# Side-chain swaps in a minibinder against a bacterial SWIM-type domain-containing protein

Target, a bacterial SWIM-type domain-containing protein: MAKTKATQPKIPAARTEWDDFLDGARGVSDSAKLAKALTMLRGEKFQLYADVQPEFVCGVVRSQSSGSRVYACRLANDGKYSCCTQNLIQCVVSRGSPCKHLLVLVVGLVKAGHLAPATALEWLRGARKKGLTADGYKPDKDVVTATFLKYKGMEAGEIDWRPTDTIPEDFYSA

Starting binder, 80 residues: SRYIEASINPNKPAKPLLDGGKRLAPTDENIKRIAADIVELAYVEEDELKPYEFDPAELKYYEDENGIYRLLIILRRKPQ

The two are predicted to dock like this:
């Protein structure tokens, strides 16, 4: 009466470089944080600014939960990373490994062809080690400020500012 | 009172990014919003400014002969 169904071999689809990258990313990332990041990347455009350099990547990513909140994200070649608001409030889920916001930035840059897959995986692997201590994911004030200033410059044009104790002459007779 | 002197050069935009970025026209509303963002950055850099607040209605600015916007941000001590 009972029948055993024969298993037929399936012809696998050709693997893409992207599929290999995603497999690698799953091996070096927290599975829940990466899943959230991949969901964000299917949806709206959360990547507002990016700067890809030989020694690091940084950028600004929009919050899913608050329409006006943005995060400065950074990942360096030694694995140090950070994610925080404009006023240096750390993303609470950065402990131990990159948060979803940083993963959106990095994975999105690989998808767009702006960051090499092997480089991204090397740096993410380093981040798993650096995330074990608070110094490994502590935001740097000067770096965060510079990142946000460049992001606003993308919106409006190059910005410079300084505090002053005197009113500049140009404003006496405007 | 404390002050911040700033400039915005619309002719030197940062490189456009991954479709998420967009330009802001230099309208009065947008310049005031950018000034408020500069104040938030200044609070991070300069602790002595934190007792002072910015009223966007007091922003003074002009466009110079090169198309650069020059801003005077006026910060007044918060009421006690």
């Amino acid at each position: 009466m009972a029948k055993t169904k024969a298993t037929q071999p399936k012809i696998p689809a050709a693997r893409t470089e992207w599929d290999d990258f995603l497999d690698g990313a799953r091996g070096v990332s927290d599975s829940a944080k990466l899943a959230k990041a991949l969901t964000m990347l299917r949806g709206e455009k959360f990547q507002l600014y990016a700067d890809v350099q030989p020694e690091f990547v940084c950028g600004v990513v929009r919050s899913q939960s608050s329409g006006s909140r943005v995060y400065a994200c950074r990942l360096a070649n030694d694995g140090k990373y950070s994610c925080c608001t404009q006023n240096l409030i750390q993303c609470v889920v950065s402990r131990g490994s990159p948060c979803k916001h940083l993963l959106v930035l990095v994975v999105g840059l690989v998808k767009a062809g702006h960051l090499a897959p092997a480089t991204a995986l090397e740096w993410l692997r380093g981040a798993r080690k650096k995330g074990l201590t608070a110094d490994g994911y502590k935001p740097d004030k000067d770096v965060v400020t510079a990142t946000f200033l460049k992001y606003k410059g993308m919106e409006a044009g190059e910005i410079d500012w300084r505090p002053t104790d005197t009113i500049p002459e140009d404003f006496y007779s405007a | 009172s404390r002050y911040i002197e700033a400039s915005i050069n619309p002719n030197k935009p940062a490189k456009p990014l991954l479709d998420g970025g967009k330009r802001l026209a230099p309208t009065d509303e947008n310049i005031k919003r950018i000034a408020a963002d500069i104040v938030e950055l200044a609070y991070v850099e300069e602790d002595e400014l934190k007792p002072y607040e910015f009223d966007p209605a007091e922003l003074k600015y002009y466009e110079d002969e090169n198309g650069i916007y020059r801003l005077l941000i006026i910060l007044r001590r918060k009421p006690q």

The site centred on the target's strand from Glu158 to Thr164, which paired with the binder's first strand. The binder's helix lay against target Thr145, Leu149, Lys152 and Trp161, its later strands met Phe171, and a long loop reached towards Lys45 and Gln47. All structures and effects on binding described here came from prediction, and none from laboratory measurement.

## 1. Positions 8 and 18

With lysine in place of Ile8 and asparagine in place of Leu18, the binder was computed to bind far more weakly than the starting design. No reliable pose emerged. Ile8 had rested against target Ala156 and Ile159, and Leu18 against target Gln47. Both swaps made a hydrophobic contact residue polar, so either could have been responsible.

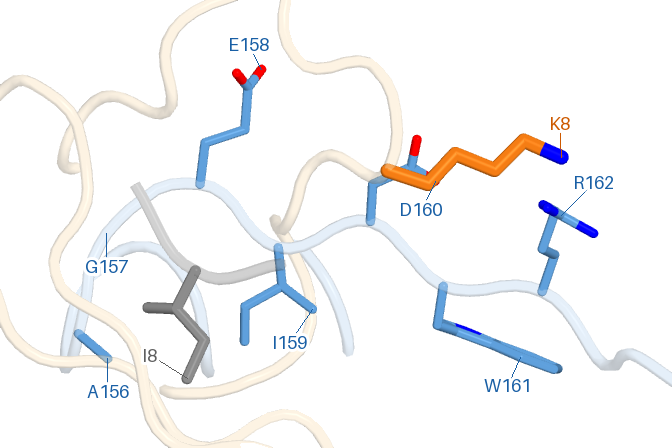
Lysine in place of Ile8, overlaid on the earlier pose beside target Ala156 to Arg162, with the old side chain gray, the new one orange and target residues blue. These views use one predicted model apiece and draw its polar contacts as dashes; the text counts only contacts that most of the models share.

## 2. Positions 12 and 20

The variant with aspartate in place of both Lys12 and Gly20 lost predicted affinity. Lys12 had lain against target Glu158 and shared a backbone hydrogen bond with it, whereas Asp12 merely brought a like charge close. Gly20 had grazed the target, and Asp20 found no lasting contact. Repulsion was a plausible cause, although the swaps were not separated here.

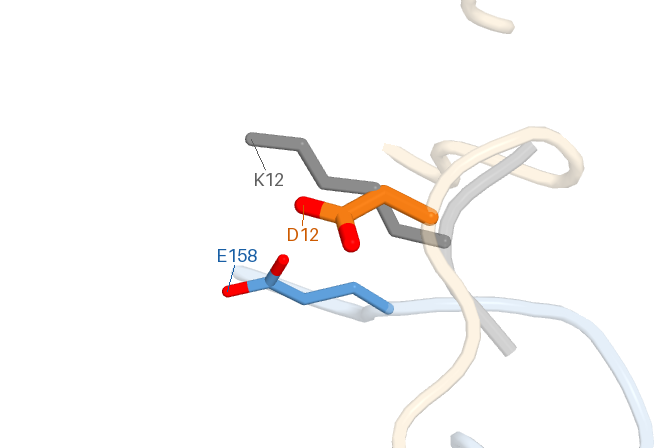
Aspartate in place of Lys12, beside target Glu158.

## 3. Position 71

Arginine in place of Leu71 left predicted affinity greatly diminished, with no dependable pose. Leu71, on the binder's third strand, had only brushed target Phe171, too little contact to explain the loss. The charge may instead have disturbed the binder's own hydrophobic packing.

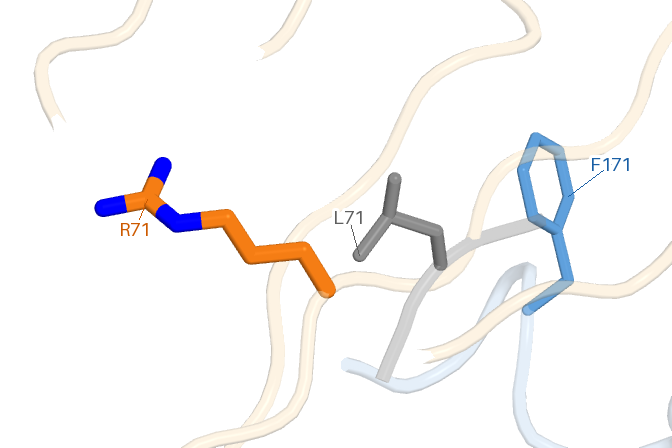
Arginine in place of Leu71, near target Phe171.

## 4. Position 46

Phenylalanine in place of Glu46 was predicted to benefit binding. The glutamate, just beyond the binder's helix, had touched target Pro163, while the ring reached both Pro163 and Trp161. An aromatic group probably suited this nonpolar surface better than a carboxylate did. The variant became the best design so far.

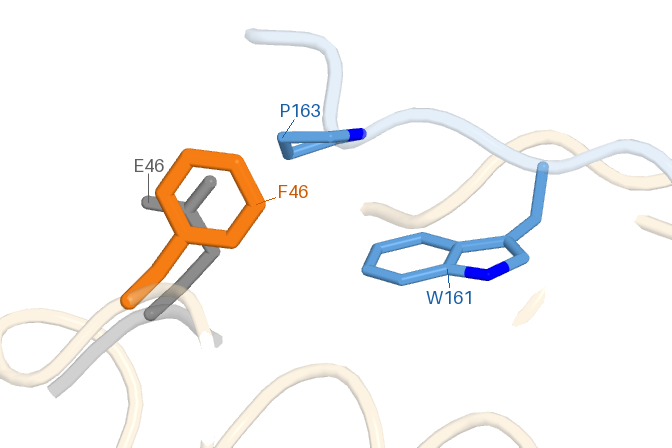
Phenylalanine in place of Glu46, with target Trp161 and Pro163.

## 5. Position 12

With aspartate in place of Lys12 as its only swap, the binder fell far below the best design so far in predicted binding. Its pose could not be established with confidence. In the Phe46 design, Lys12 had also formed a salt bridge with target Glu158, so the swap presumably turned attraction into repulsion. The loss exceeded that of variant 2, which had a different parent and also carried Asp20.

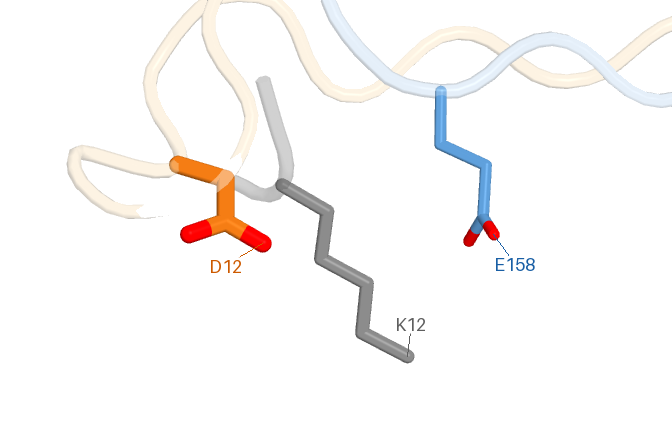
Aspartate in place of Lys12, overlaid on the earlier pose beside target Glu158.

## 6. Position 10

Weaker binding was computed for phenylalanine in place of Pro10. The proline had skimmed target Ala156 and Gly157, and the phenylalanine settled against Ala156. The added contact did not explain the loss, but proline's rigidity may have helped shape the loop leaving the binder's first strand.

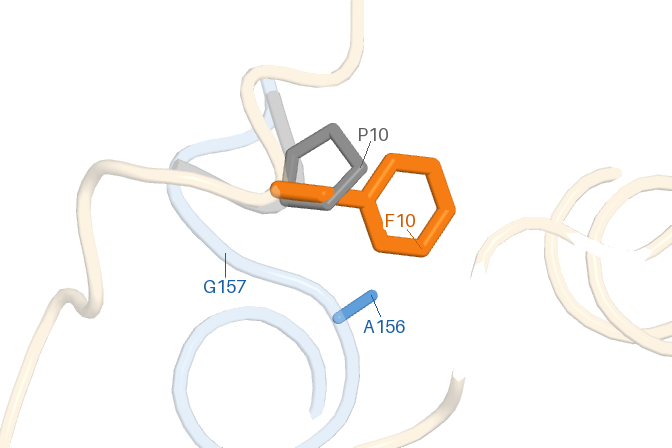
Phenylalanine in place of Pro10, near target Ala156 and Gly157.

## 7. Positions 40 and 45

The variant with glutamine in place of both Glu40 and Glu45 gained predicted affinity. On the binder's helix, Glu45 had touched target Trp161 while sitting close to the like charge of Asp142. Gln45 kept the Trp161 contact and hydrogen-bonded to target Asp142 and Thr145. Gln40 only grazed target Gln86 and Asn87, where Glu40 had rested on Gln86. The binder's Lys12 lost its salt bridge, and its Val44 left target Asn87.

Trading a repelling carboxylate for a hydrogen-bonding amide at position 45 offered a likely explanation, although neither swap was tried alone. Both were carried forward with Phe46.

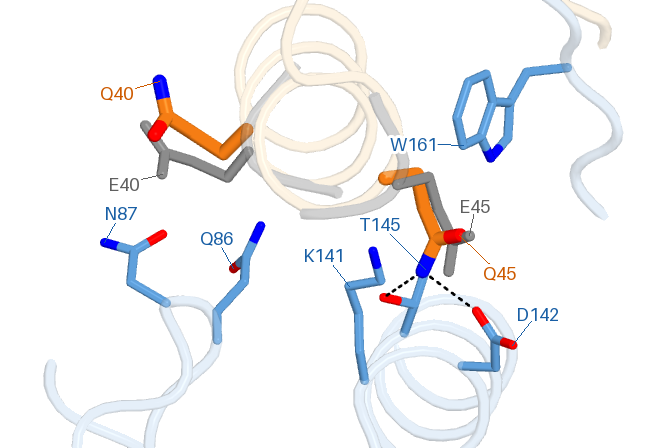
Glutamine in place of Glu40 and Glu45, with target Gln86, Asn87, Lys141, Asp142, Thr145 and Trp161.

## 8. Position 12

Tyrosine in place of Lys12 lowered predicted affinity relative to the best design so far. It preserved the packing and backbone hydrogen bond with target Glu158, and the parent already lacked the salt bridge, so the local contacts did not account for the loss. A general preference for positive charge near Glu158 would nevertheless fit both the tyrosine and aspartate results.

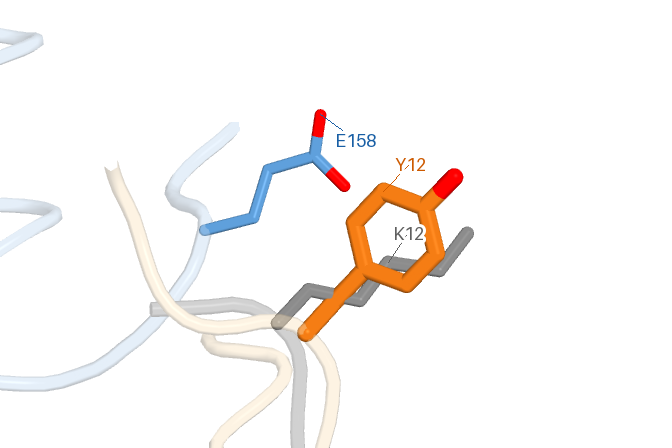
Tyrosine in place of Lys12, beside target Glu158.

## 9. Position 43

Lysine in place of Tyr43 was expected to be detrimental to binding. Neither residue held a stable contact with the target from this helix position. Nearby, the binder's Gln45 lost its hydrogen bond to target Thr145, while its Gln40 gained one to Asn87. Any effect was probably indirect, perhaps through the seating of the helix.

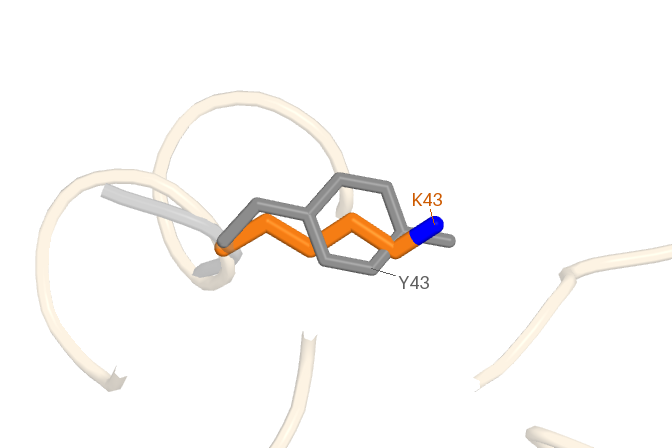
Lysine in place of Tyr43, with no target residue close enough to be drawn.

## 10. Position 23

A binder with leucine in place of Arg23 was predicted to underperform the best design so far by a wide margin. Arg23, in the long loop, had lain against target Glu155, and leucine touched both Glu155 and Ala156. However, the binder's Gly20 lost its backbone hydrogen bond to target Gln47, and its Val44 left Lys141. Arginine may have supported the loop or complemented the acidic surface in a way that leucine could not.

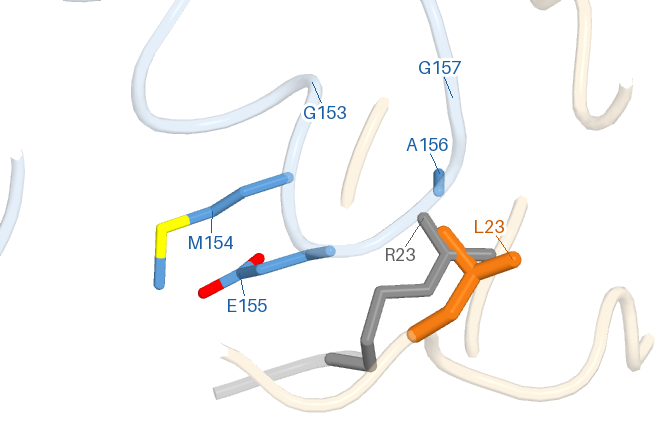
Leucine in place of Arg23, beside target Gly153 to Gly157.

## 11. Position 37

For glutamate in place of Asp37, the computed result was weaker binding. Both acids formed a salt bridge with target Lys152. The longer side chain may have nudged the helix, since the binder's Leu41 gained contact with target Phe148 and its Gln45 bonded to the backbone of Lys141. The binder's Gly20 also lost its bond to target Gln47, but no single contact clearly explained the outcome.

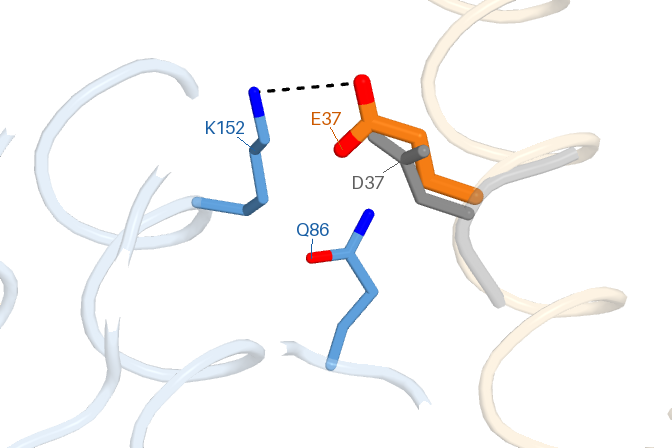
Glutamate in place of Asp37, with target Gln86 and Lys152.

## 12. Positions 3 and 18

The variant with methionine in place of Tyr3 and lysine in place of Leu18 suffered a large loss of predicted affinity. Met3 kept the backbone hydrogen bond to target Thr164 and lay along Asp165 to Ile167, much as tyrosine had. Leu18 had nestled against target Gln47, Ala50 and Leu109, whereas Lys18 made no persistent contact, and the binder's Gly20 parted from Gln47. As in variant 1, losing this hydrophobic anchor was a plausible cause, but position 18 was never changed alone.

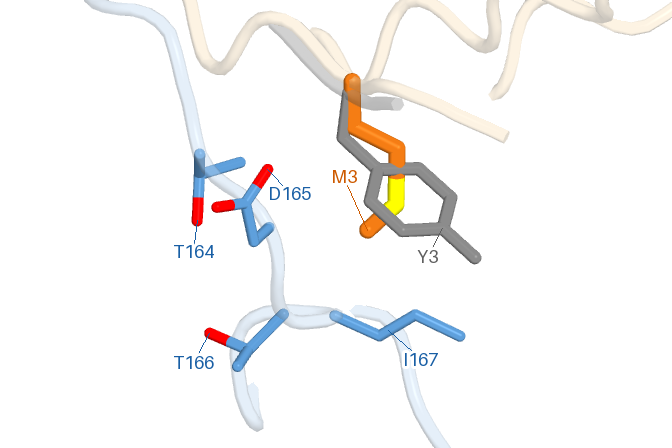
Methionine in place of Tyr3, along target Thr164 to Ile167.

## 13. Position 44

Predicted affinity fell with leucine in place of Val44. The valine, on the binder's helix, had contacted target Leu88 and Lys141. Leucine kept Leu88 but exchanged Lys141 for Asn87, suggesting that the smaller side chain fitted this space better.

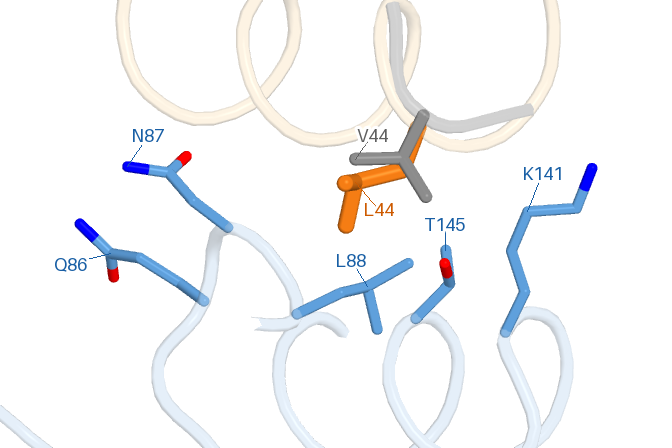
Leucine in place of Val44, among target Gln86, Asn87, Leu88, Lys141 and Thr145.

## 14. Position 4

Tryptophan in place of Ile4 was predicted to be strongly detrimental to binding. Ile4, on the first strand, had packed against target Trp161, and the larger ring extended to Arg162 and Pro163. Meanwhile, the binder's Tyr3, Val44 and Gln45 lost, respectively, contact with target Asp165, contact with Lys141 and the hydrogen bond to Thr145. The added bulk probably crowded the region where strand and helix met the target.

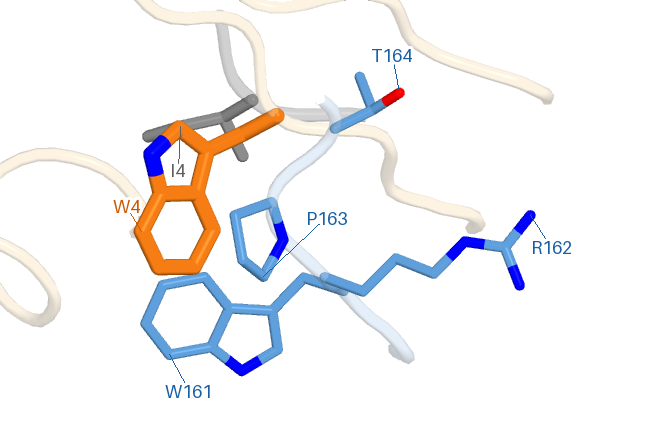
Tryptophan in place of Ile4, beside target Trp161 to Thr164.

## 15. Position 19

With proline in place of Asp19, the binder outperformed the best design so far in predicted binding. Asp19 had touched target Lys45, whereas Pro19 rested on target Glu44. The binder's Gly20 gained a backbone hydrogen bond to that glutamate, and its Lys12 recovered the salt bridge with Glu158. Proline may have stiffened the loop in a suitable shape, and it also removed a negative charge near target Glu44. The swap was carried forward.

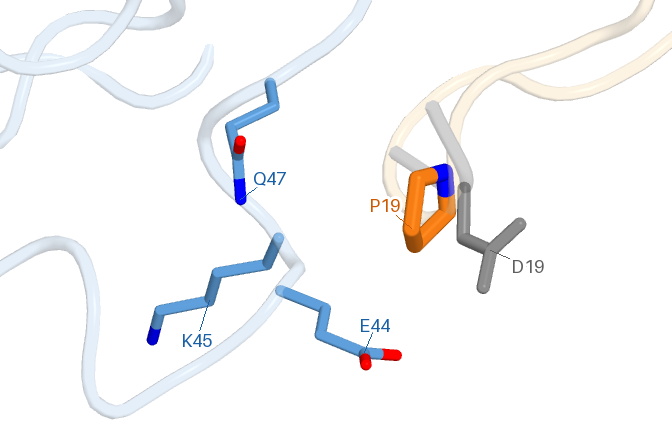
Proline in place of Asp19, with target Glu44, Lys45 and Gln47.

## 16. Position 23

Leucine in place of Arg23, now in the Pro19 design, was computed to bind far more weakly. Both side chains made only glancing contact around target Met154 and Glu155, yet the binder's Ile8 lost its packing on target Ile159, and its Ile34 left Ala156. Together with variant 10, this suggested that arginine mattered through loop structure or overall charge more than direct packing.

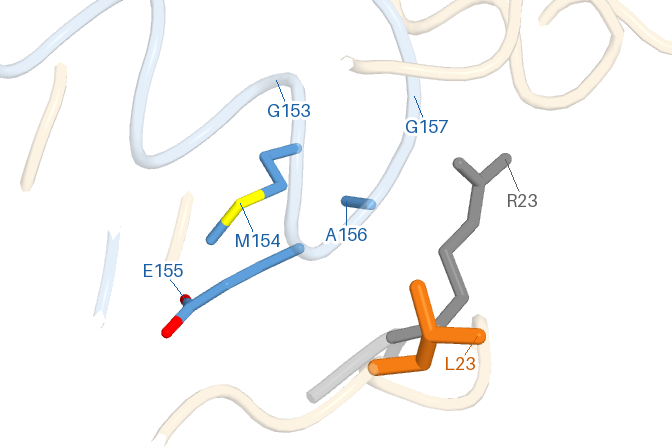
Leucine in place of Arg23 in the Pro19 design, near target Gly153 to Gly157.

## The final design and the target's preferences

Variant 15 was the best overall, combining Pro19, Gln40, Gln45 and Phe46. It had a confidently modelled interface and was predicted to bind far better than the starting design.

Final binder: SRYIEASINPNKPAKPLLPGGKRLAPTDENIKRIAADIVQLAYVQFDELKPYEFDPAELKYYEDENGIYRLLIILRRKPQ

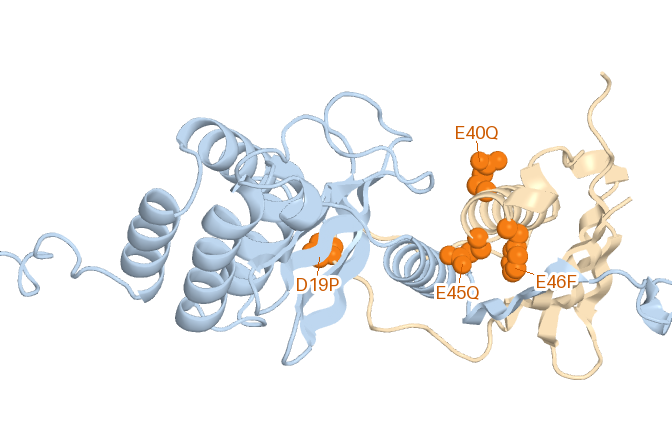
The final complex, with the target pale blue, the binder pale orange and the side chains that differ from the start as orange spheres.

The predictions favored a binder that paired its first strand with target Glu158 to Thr164 and surrounded Trp161 with well-fitting side chains: Ile4, Ala6, Ile38, Ala42 and the aromatic Phe46. Hydrophobic binder residues also met target Ile159 (Ile8), Ala50 (Leu18), Leu149 (Leu41) and Leu88 (Val44), while the binder's Lys60, Tyr62, Arg70 and Leu72 covered Phe171, although these last positions were not varied.

Among polar positions, the favored binder had lysine at 12 facing target Glu158, the shorter acid at 37 facing Lys152, and neutral amides at 40 and 45, the latter near Asp142 and Thr145. Prolines at 10 and 19 suited its loop, and Arg23, Tyr43 and Leu71 were worth retaining despite little direct contact. The predictions argued against acids beside the target's own acids, extra bulk at binder positions 4 and 44, and, less certainly, polar replacements at 8 and 18.